# Side-chain replacements in a minibinder against a Bacteroidales ferredoxin-type protein

The target is a 4Fe-4S ferredoxin-type domain-containing protein from Bacteroidales. Its site comprises two short helical stretches and nearby loops, and the binder is a helical miniprotein of 73 residues.

Target sequence: MKYLNQEIENELKNQGAELIRFVGISHLDEKQNRQLPTAIVFALPLTAEYAKMVFNIPDYVQVRIADNYNFDDDEYSQTEHKAGEIADELAKFITGKGYKAISQSDTGLLADGVFNFETKESVLPHKTVALLGGLGWIGKNNLLITPEYGAAQCLGTVLTDAPLETVLHEPLSSKCGNCITCVNICERKVLKGKIWSRSVSRDEIVDIHGCSTCLKCLVHCPRTQIYIKRNIV

Starting binder sequence: NKNGWSLDTLMFYIRFSYNLYNYVKKNVKDKKERERHVKQLEEMLRSMEKNFGDEELFLEKKRELEEMIEDLR

Predicted complex (target, then binder):
Amino acid sequence: MKYLNQEIENELKNQGAELIRFVGISHLDEKQNRQLPTAIVFALPLTAEYAKMVFNIPDYVQVRIADNYNFDDDEYSQTEHKAGEIADELAKFITGKGYKAISQSDTGLLADGVFNFETKESVLPHKTVALLGGLGWIGKNNLLITPEYGAAQCLGTVLTDAPLETVLHEPLSSKCGNCITCVNICERKVLKGKIWSRSVSRDEIVDIHGCSTCLKCLVHCPRTQIYIKRNIV
Amino acid sequence: NKNGWSLDTLMFYIRFSYNLYNYVKKNVKDKKERERHVKQLEEMLRSMEKNFGDEELFLEKKRELEEMIEDLR
């Protein structure tokens, strides 16, 4: 058990993954856990330089939308894609050891039919696993907020029956308090100011179909600003 | 757009349709399972037309999306 956890951590770290948690999920609905007792969650941080660039450049995303919607060289898109690739490779590594593993990459979600395209939602979001792993809280911007990176990370997850030592945390209480910086900066006005809890739907927090993925709420979050200032002179 | 949906949401539906098409073409041999995915692609196309029917980007991609659906039938 202990050696397999370390081996997986080493594989993930070698690919640039951080904030690695092995999370017990047996208590979740069968639709969510797909009869597997463990989820592995990891983060790929966005660079502080990128987050600062998005913060400082007016209409950064709108300029790229006008440039024929070409996001291939954008760090956010590349990092989201990389997280999925790492999850796929990890699932293959675990399967190669004789255990069941399911990647929750876009390809994995399509293969299992567990993504609802009309609602833009999977049955078990990565950030839910991150919460249960004690990594942070869900901000009023609907993003995972961590002490290390604020909102500036992309997540990946793998479900498995591999015999791993796991943790299970109560979700951290929101530390947004009365802050509404993300609500105020959202030009699309899709953020509703509601704090996440187990009984709160994603749609009570954000009108996801109106979101332009401009990342203003990500980079203007004070927790992300702490990360930026810590890492850029 | 008229319903408050963003162009980013249109791009999401286009990318999801392309990804689903590629997945089905490569991996789905069973006729009944393939037909289920074809219906899903058709539903996505109708949703894009309903919400983005006047958008230049959708109109540019509509024919390609229709050809993808026909290729899987």

In the starting complex, the binder's N-terminal loop and the beginning of helix 1 lie against target residues His209 to Thr213. The rest of helix 1 runs across a largely nonpolar target surface formed by Leu110, Ala111, Phe115 and Phe117, and helix 2 also reaches Phe117.

All structures and binding outcomes here are predictions from a modelled interface, not measurements. Each step alters the current lead, initially the starting binder, and is compared with it.

## 1. W5L

W5L seems to diminish predicted affinity sharply. Trp5, in the binder's N-terminal loop, rests against target His209, whereas the leucine variant cannot be placed reliably on the target. The broad indole ring may anchor the loop in a way that a smaller aliphatic group cannot, although there are no dependable new contacts to compare. Trp5 stays.

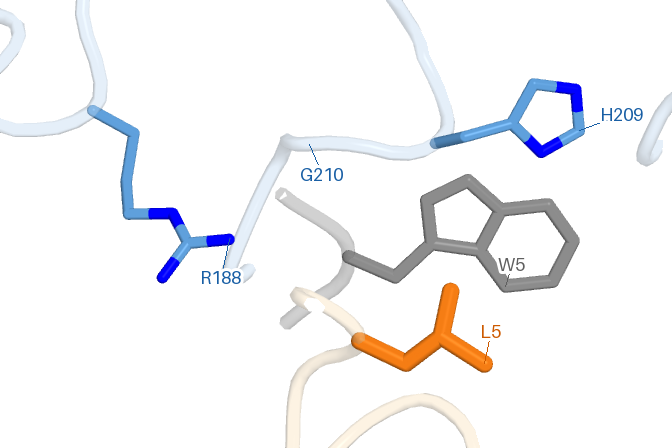
W5L is shown near target Arg188, His209 and Gly210, with the old side chain in gray, the new one in orange and target residues in blue. Only one of the repeated predictions is pictured each time, with dashes for its possible hydrogen bonds; the text counts only contacts that most of the models share.

## 2. F16M

As a result of F16M, predicted affinity increases. Phe16 in binder helix 1 touches target Leu110, Phe115 and Phe117, while methionine lies against Asp106 and Leu110. Elsewhere, binder Tyr23, His37 and Glu43 gain contacts with target Thr107, Ala111 and Phe117, respectively, and binder Gln40 leaves Phe117. A flexible chain in place of a rigid ring may let both helices settle more closely. F16M is carried forward.

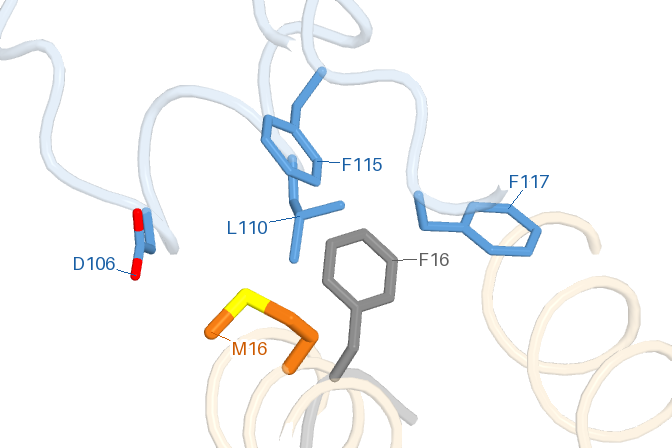
F16M is shown with target Asp106, Leu110, Phe115 and Phe117.

## 3. N19I

Our calculations indicate that N19I favors complex formation with the target. Asn19 in helix 1 only grazes target Thr107, but isoleucine fits against Asp106, Thr107 and Leu110. A branched hydrocarbon probably covers this target helix better than an amide, which is costly to bury without hydrogen-bond partners. Binder Leu7 loses its packing against target Tyr69. N19I joins the current lead.

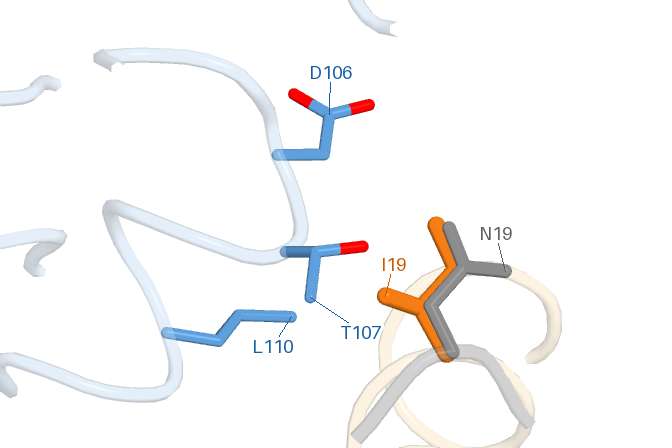
N19I is shown with target Asp106, Thr107 and Leu110.

## 4. R36H

R36H yields a binder that is predicted to grip the target about as firmly as the current lead. Arg36 in helix 2 has only marginal contact with target Ala111, and histidine makes no lasting contact. There appears to be little to lose at this edge of the interface, and Arg36 is retained.

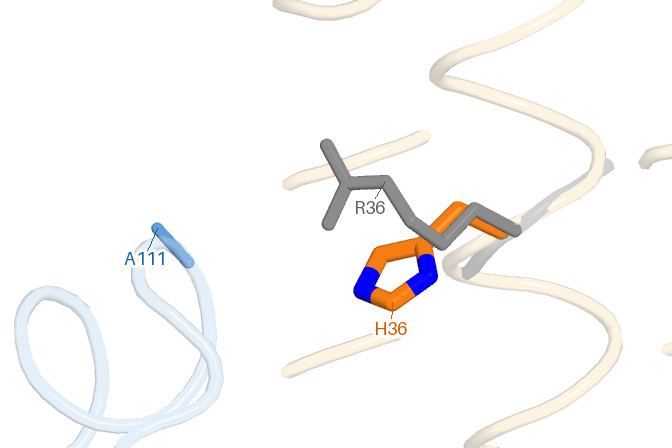
R36H is shown with target Ala111.

## 5. F12W

Once F12W is introduced, the design becomes a tighter binder in the model. Phe12 in helix 1 sits against target Phe115 and Lys120. Tryptophan keeps both partners and extends to Phe117, while binder Thr9 gains packing against target Lys120. The larger ring system plausibly spans more of this aromatic target loop. F12W is carried forward.

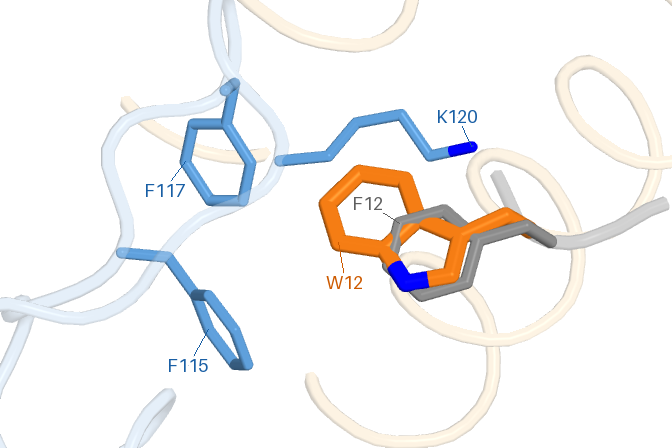
F12W is shown with target Phe115, Phe117 and Lys120.

## 6. D8S

D8S seems to leave predicted affinity intact. Asp8, early in helix 1, contacts target Ser212 and hydrogen-bonds to Thr213, and serine does the same. Binder Met11 also gains contact with target Ile65. The negative charge thus appears dispensable, but with no clear gain the current lead keeps Asp8.

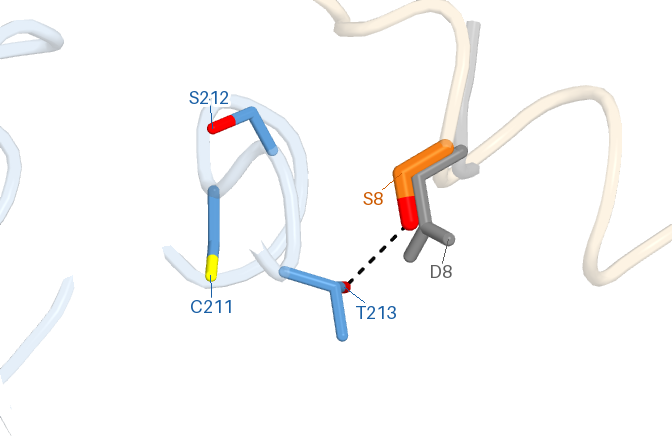
D8S is shown with target Cys211, Ser212 and Thr213.

## 7. D8A

With D8A, computed affinity holds. Alanine still touches target Ser212 but cannot form the side-chain hydrogen bond to Thr213. Meanwhile, binder Met11 meets target Ile65, and binder Arg15 forms a salt bridge with target Asp106. Either the hydrogen bond contributes little or these gains offset its loss. The replacement is not adopted.

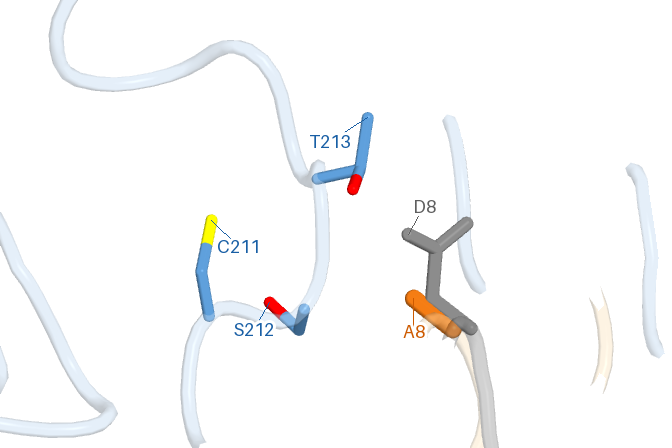
D8A is shown with target Cys211, Ser212 and Thr213.

## 8. D8L

Our calculations indicate that D8L disfavors complex formation. Leucine keeps the contact with target Ser212 and loses the hydrogen bond to Thr213, but alanine does so too without penalty. Binder Ile19 loses contact with target Asp106, while binder Met11 reaches target Ile65 and binder Arg36 hydrogen-bonds to the backbone of target Ala111. These mixed changes do not clearly explain the decline. Asp8 remains.

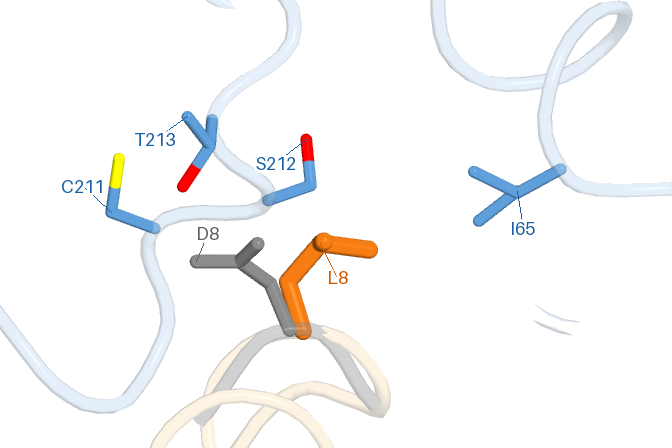
D8L is shown with target Ile65, Cys211, Ser212 and Thr213.

## 9. L7M

L7M yields a binder expected to hold the target about as firmly as the current lead does. Leu7, at the start of helix 1, now only brushes target Tyr69, and methionine does no more. Exchanging nonpolar side chains probably matters little where so little surface is shared. Leu7 is kept.

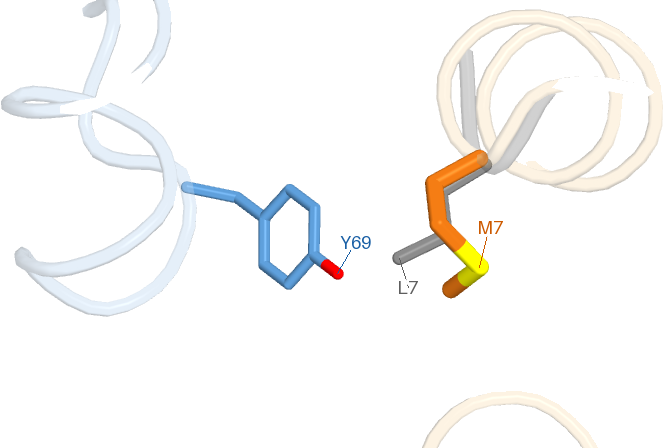
L7M is shown with target Tyr69.

## 10. T9S

Once T9S is introduced, predicted binding is neither tighter nor weaker. Thr9 in helix 1 lies against target Lys120 and His209, hydrogen-bonding to the lysine and to the histidine's backbone. Serine hydrogen-bonds to both residues but gives up the packing against Lys120. Binder Tyr13 gains contact with target His209, and binder Ser6 loses contact with target Gly210. The shared hydroxyl may matter more than threonine's methyl group. Thr9 stays.

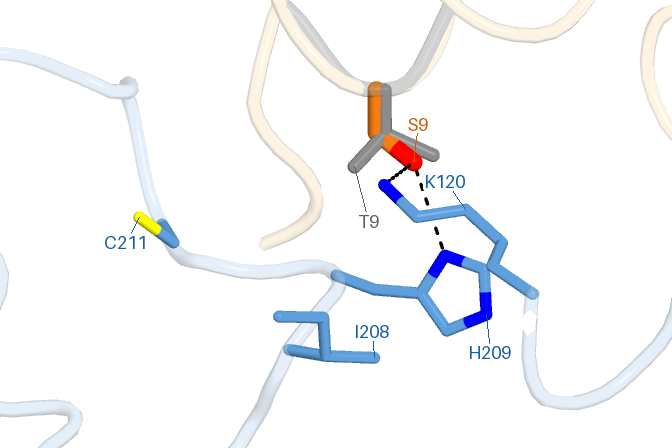
T9S is shown with target Lys120, Ile208, His209 and Cys211.

## 11. E43W

E43W seems to diminish affinity in the model. Glu43 in helix 2 rests on target Phe117, and tryptophan touches both Phe117 and Glu118, so lost contacts do not account for the result. One possibility is that a bulky ring suits this position less well than a flexible, readily hydrated glutamate. The current lead keeps Glu43.

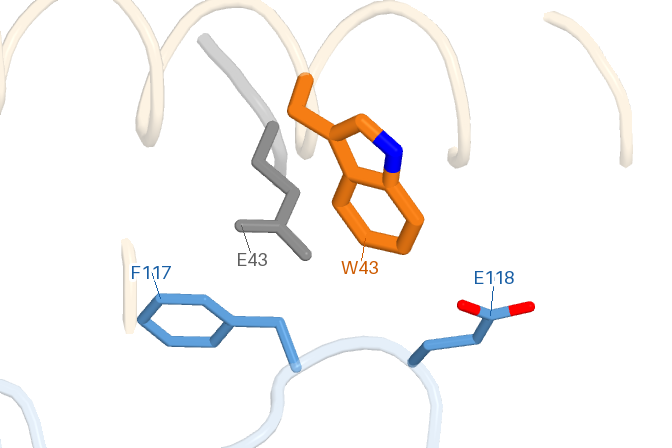
E43W is shown with target Phe117 and Glu118.

## 12. R36E

Following R36E, predicted affinity holds. Binder Arg36 skims target Ala111, Asp112 and Gly113, whereas glutamate has no persistent partner. Tolerance of a charge reversal, even near the acidic Asp112, supports the inference that this position contributes little. The replacement is not carried forward.

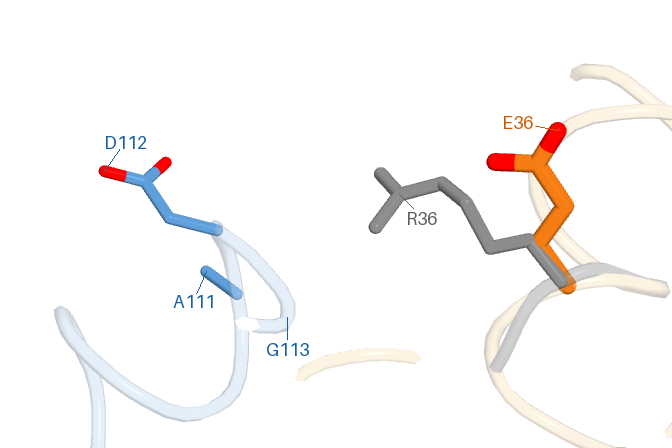
R36E is shown with target Ala111, Asp112 and Gly113.

## 13. S47I

Our calculations indicate that S47I favors complex formation. Ser47 in helix 2 makes no stable contact with the target, while isoleucine reaches target Phe117 and Glu118. A salt bridge also forms between binder Arg15 and target Asp106. The larger nonpolar side chain probably extends the binder's cover of Phe117 into space that serine leaves open. S47I joins the current lead.

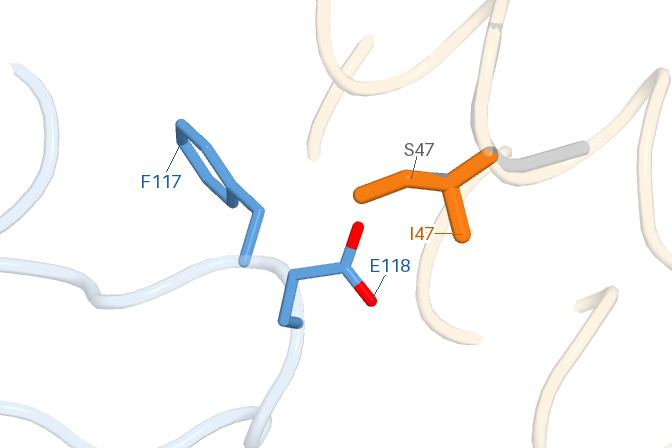
S47I is shown with target Phe117 and Glu118.

## 14. D8F

D8F yields a binder whose modelled grip on the target roughly matches that of the current lead. Phenylalanine gives up the hydrogen bond to target Thr213 but lies against Phe71, Ser212 and Thr213, and binder Met11 again meets target Ile65. Added packing may balance the lost polar interaction. Tolerance of this ring also argues against size alone as the reason for the D8L result. Asp8 is retained.

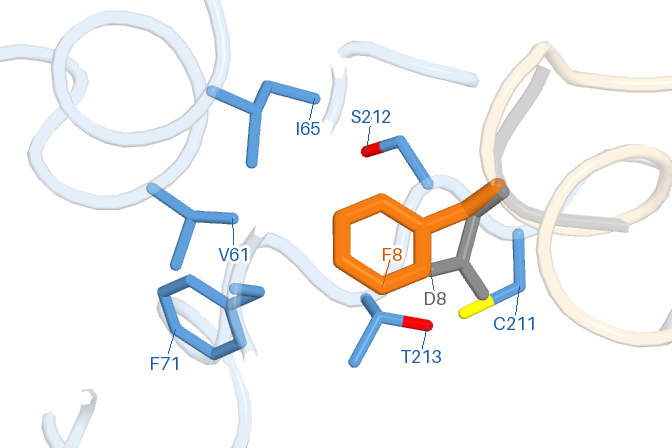
D8F is shown with target Val61, Ile65, Phe71, Cys211, Ser212 and Thr213.

## 15. S6A

Once S6A is introduced, the design is predicted to bind about as tightly as before. In the N-terminal loop, the Ser6 side chain hydrogen-bonds to the backbone of target His209 and Cys211. Alanine loses these bonds but preserves the backbone-to-backbone hydrogen bond with His209 and the contact with Gly210, which may suffice to position the loop. Ser6 stays.

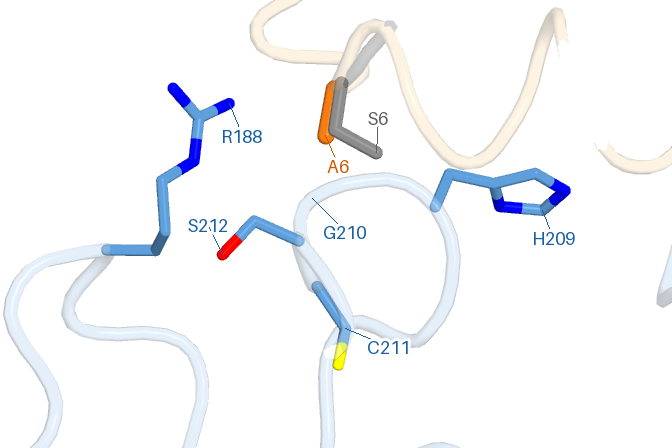
S6A is shown with target Arg188, His209, Gly210, Cys211 and Ser212.

## 16. M44I

M44I seems to leave computed affinity intact. Methionine and isoleucine both contact target Phe117 from helix 2. Binder Gln40 loses a hydrogen bond to the backbone of target Leu110, and binder Glu43 loses contact with target Phe117, at no evident net cost. Either nonpolar side chain appears adequate, and Met44 is kept.

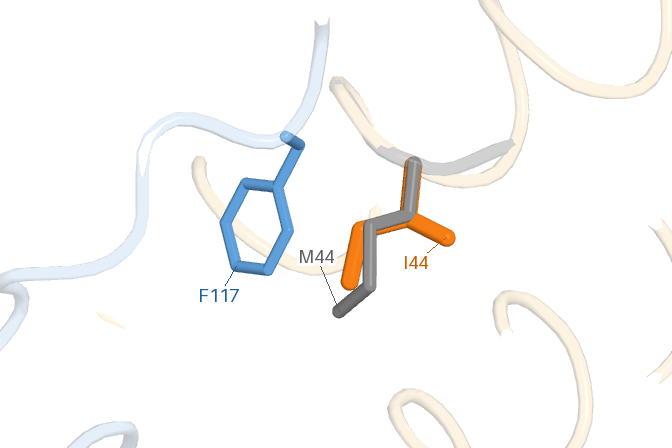
M44I is shown with target Phe117.

## The final design and what the target favors

The best design of the series carries F12W+M16 in place of the two starting phenylalanines, together with two new isoleucines; in full, its replacements are F12W+F16M+N19I+S47I. It ranks far above the starting binder in predicted binding, and its interface is modelled with confidence.

Final binder sequence: NKNGWSLDTLMWYIRMSYILYNYVKKNVKDKKERERHVKQLEEMLRIMEKNFGDEELFLEKKRELEEMIEDLR

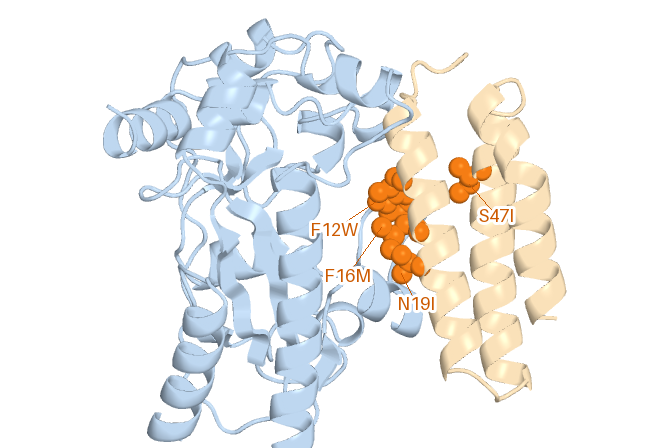
The final complex is shown with the target in pale blue, the binder in pale orange and the side chains of F12W+F16M+N19I+S47I as orange spheres.

The predictions favor well-fitted nonpolar side chains over the target surface from Asp106 to Lys120. On binder helix 1, this means a large aromatic at position 12 against target Phe115, Phe117 and Lys120, a flexible methionine at 16 against target Leu110, and a branched hydrocarbon at 19 along the same target helix. On helix 2, isoleucine at 47 and either methionine or isoleucine at 44 cover target Phe117.

Around target His209, the predictions favor keeping binder Trp5. A small hydroxyl-bearing residue serves at binder position 9, and either serine or alanine at 6 maintains the backbone hydrogen bond. Binder positions 7 and 36 are indifferent to the replacements tested, and position 8 accepts aspartate, serine, alanine or phenylalanine.

The replacements to avoid, according to the predictions, are leucine at binder position 5 above all, leucine at 8 and tryptophan at 43. Added bulk or hydrophobicity is not enough in itself, and the modelled gains appear to depend on how each side chain fits the target surface it faces.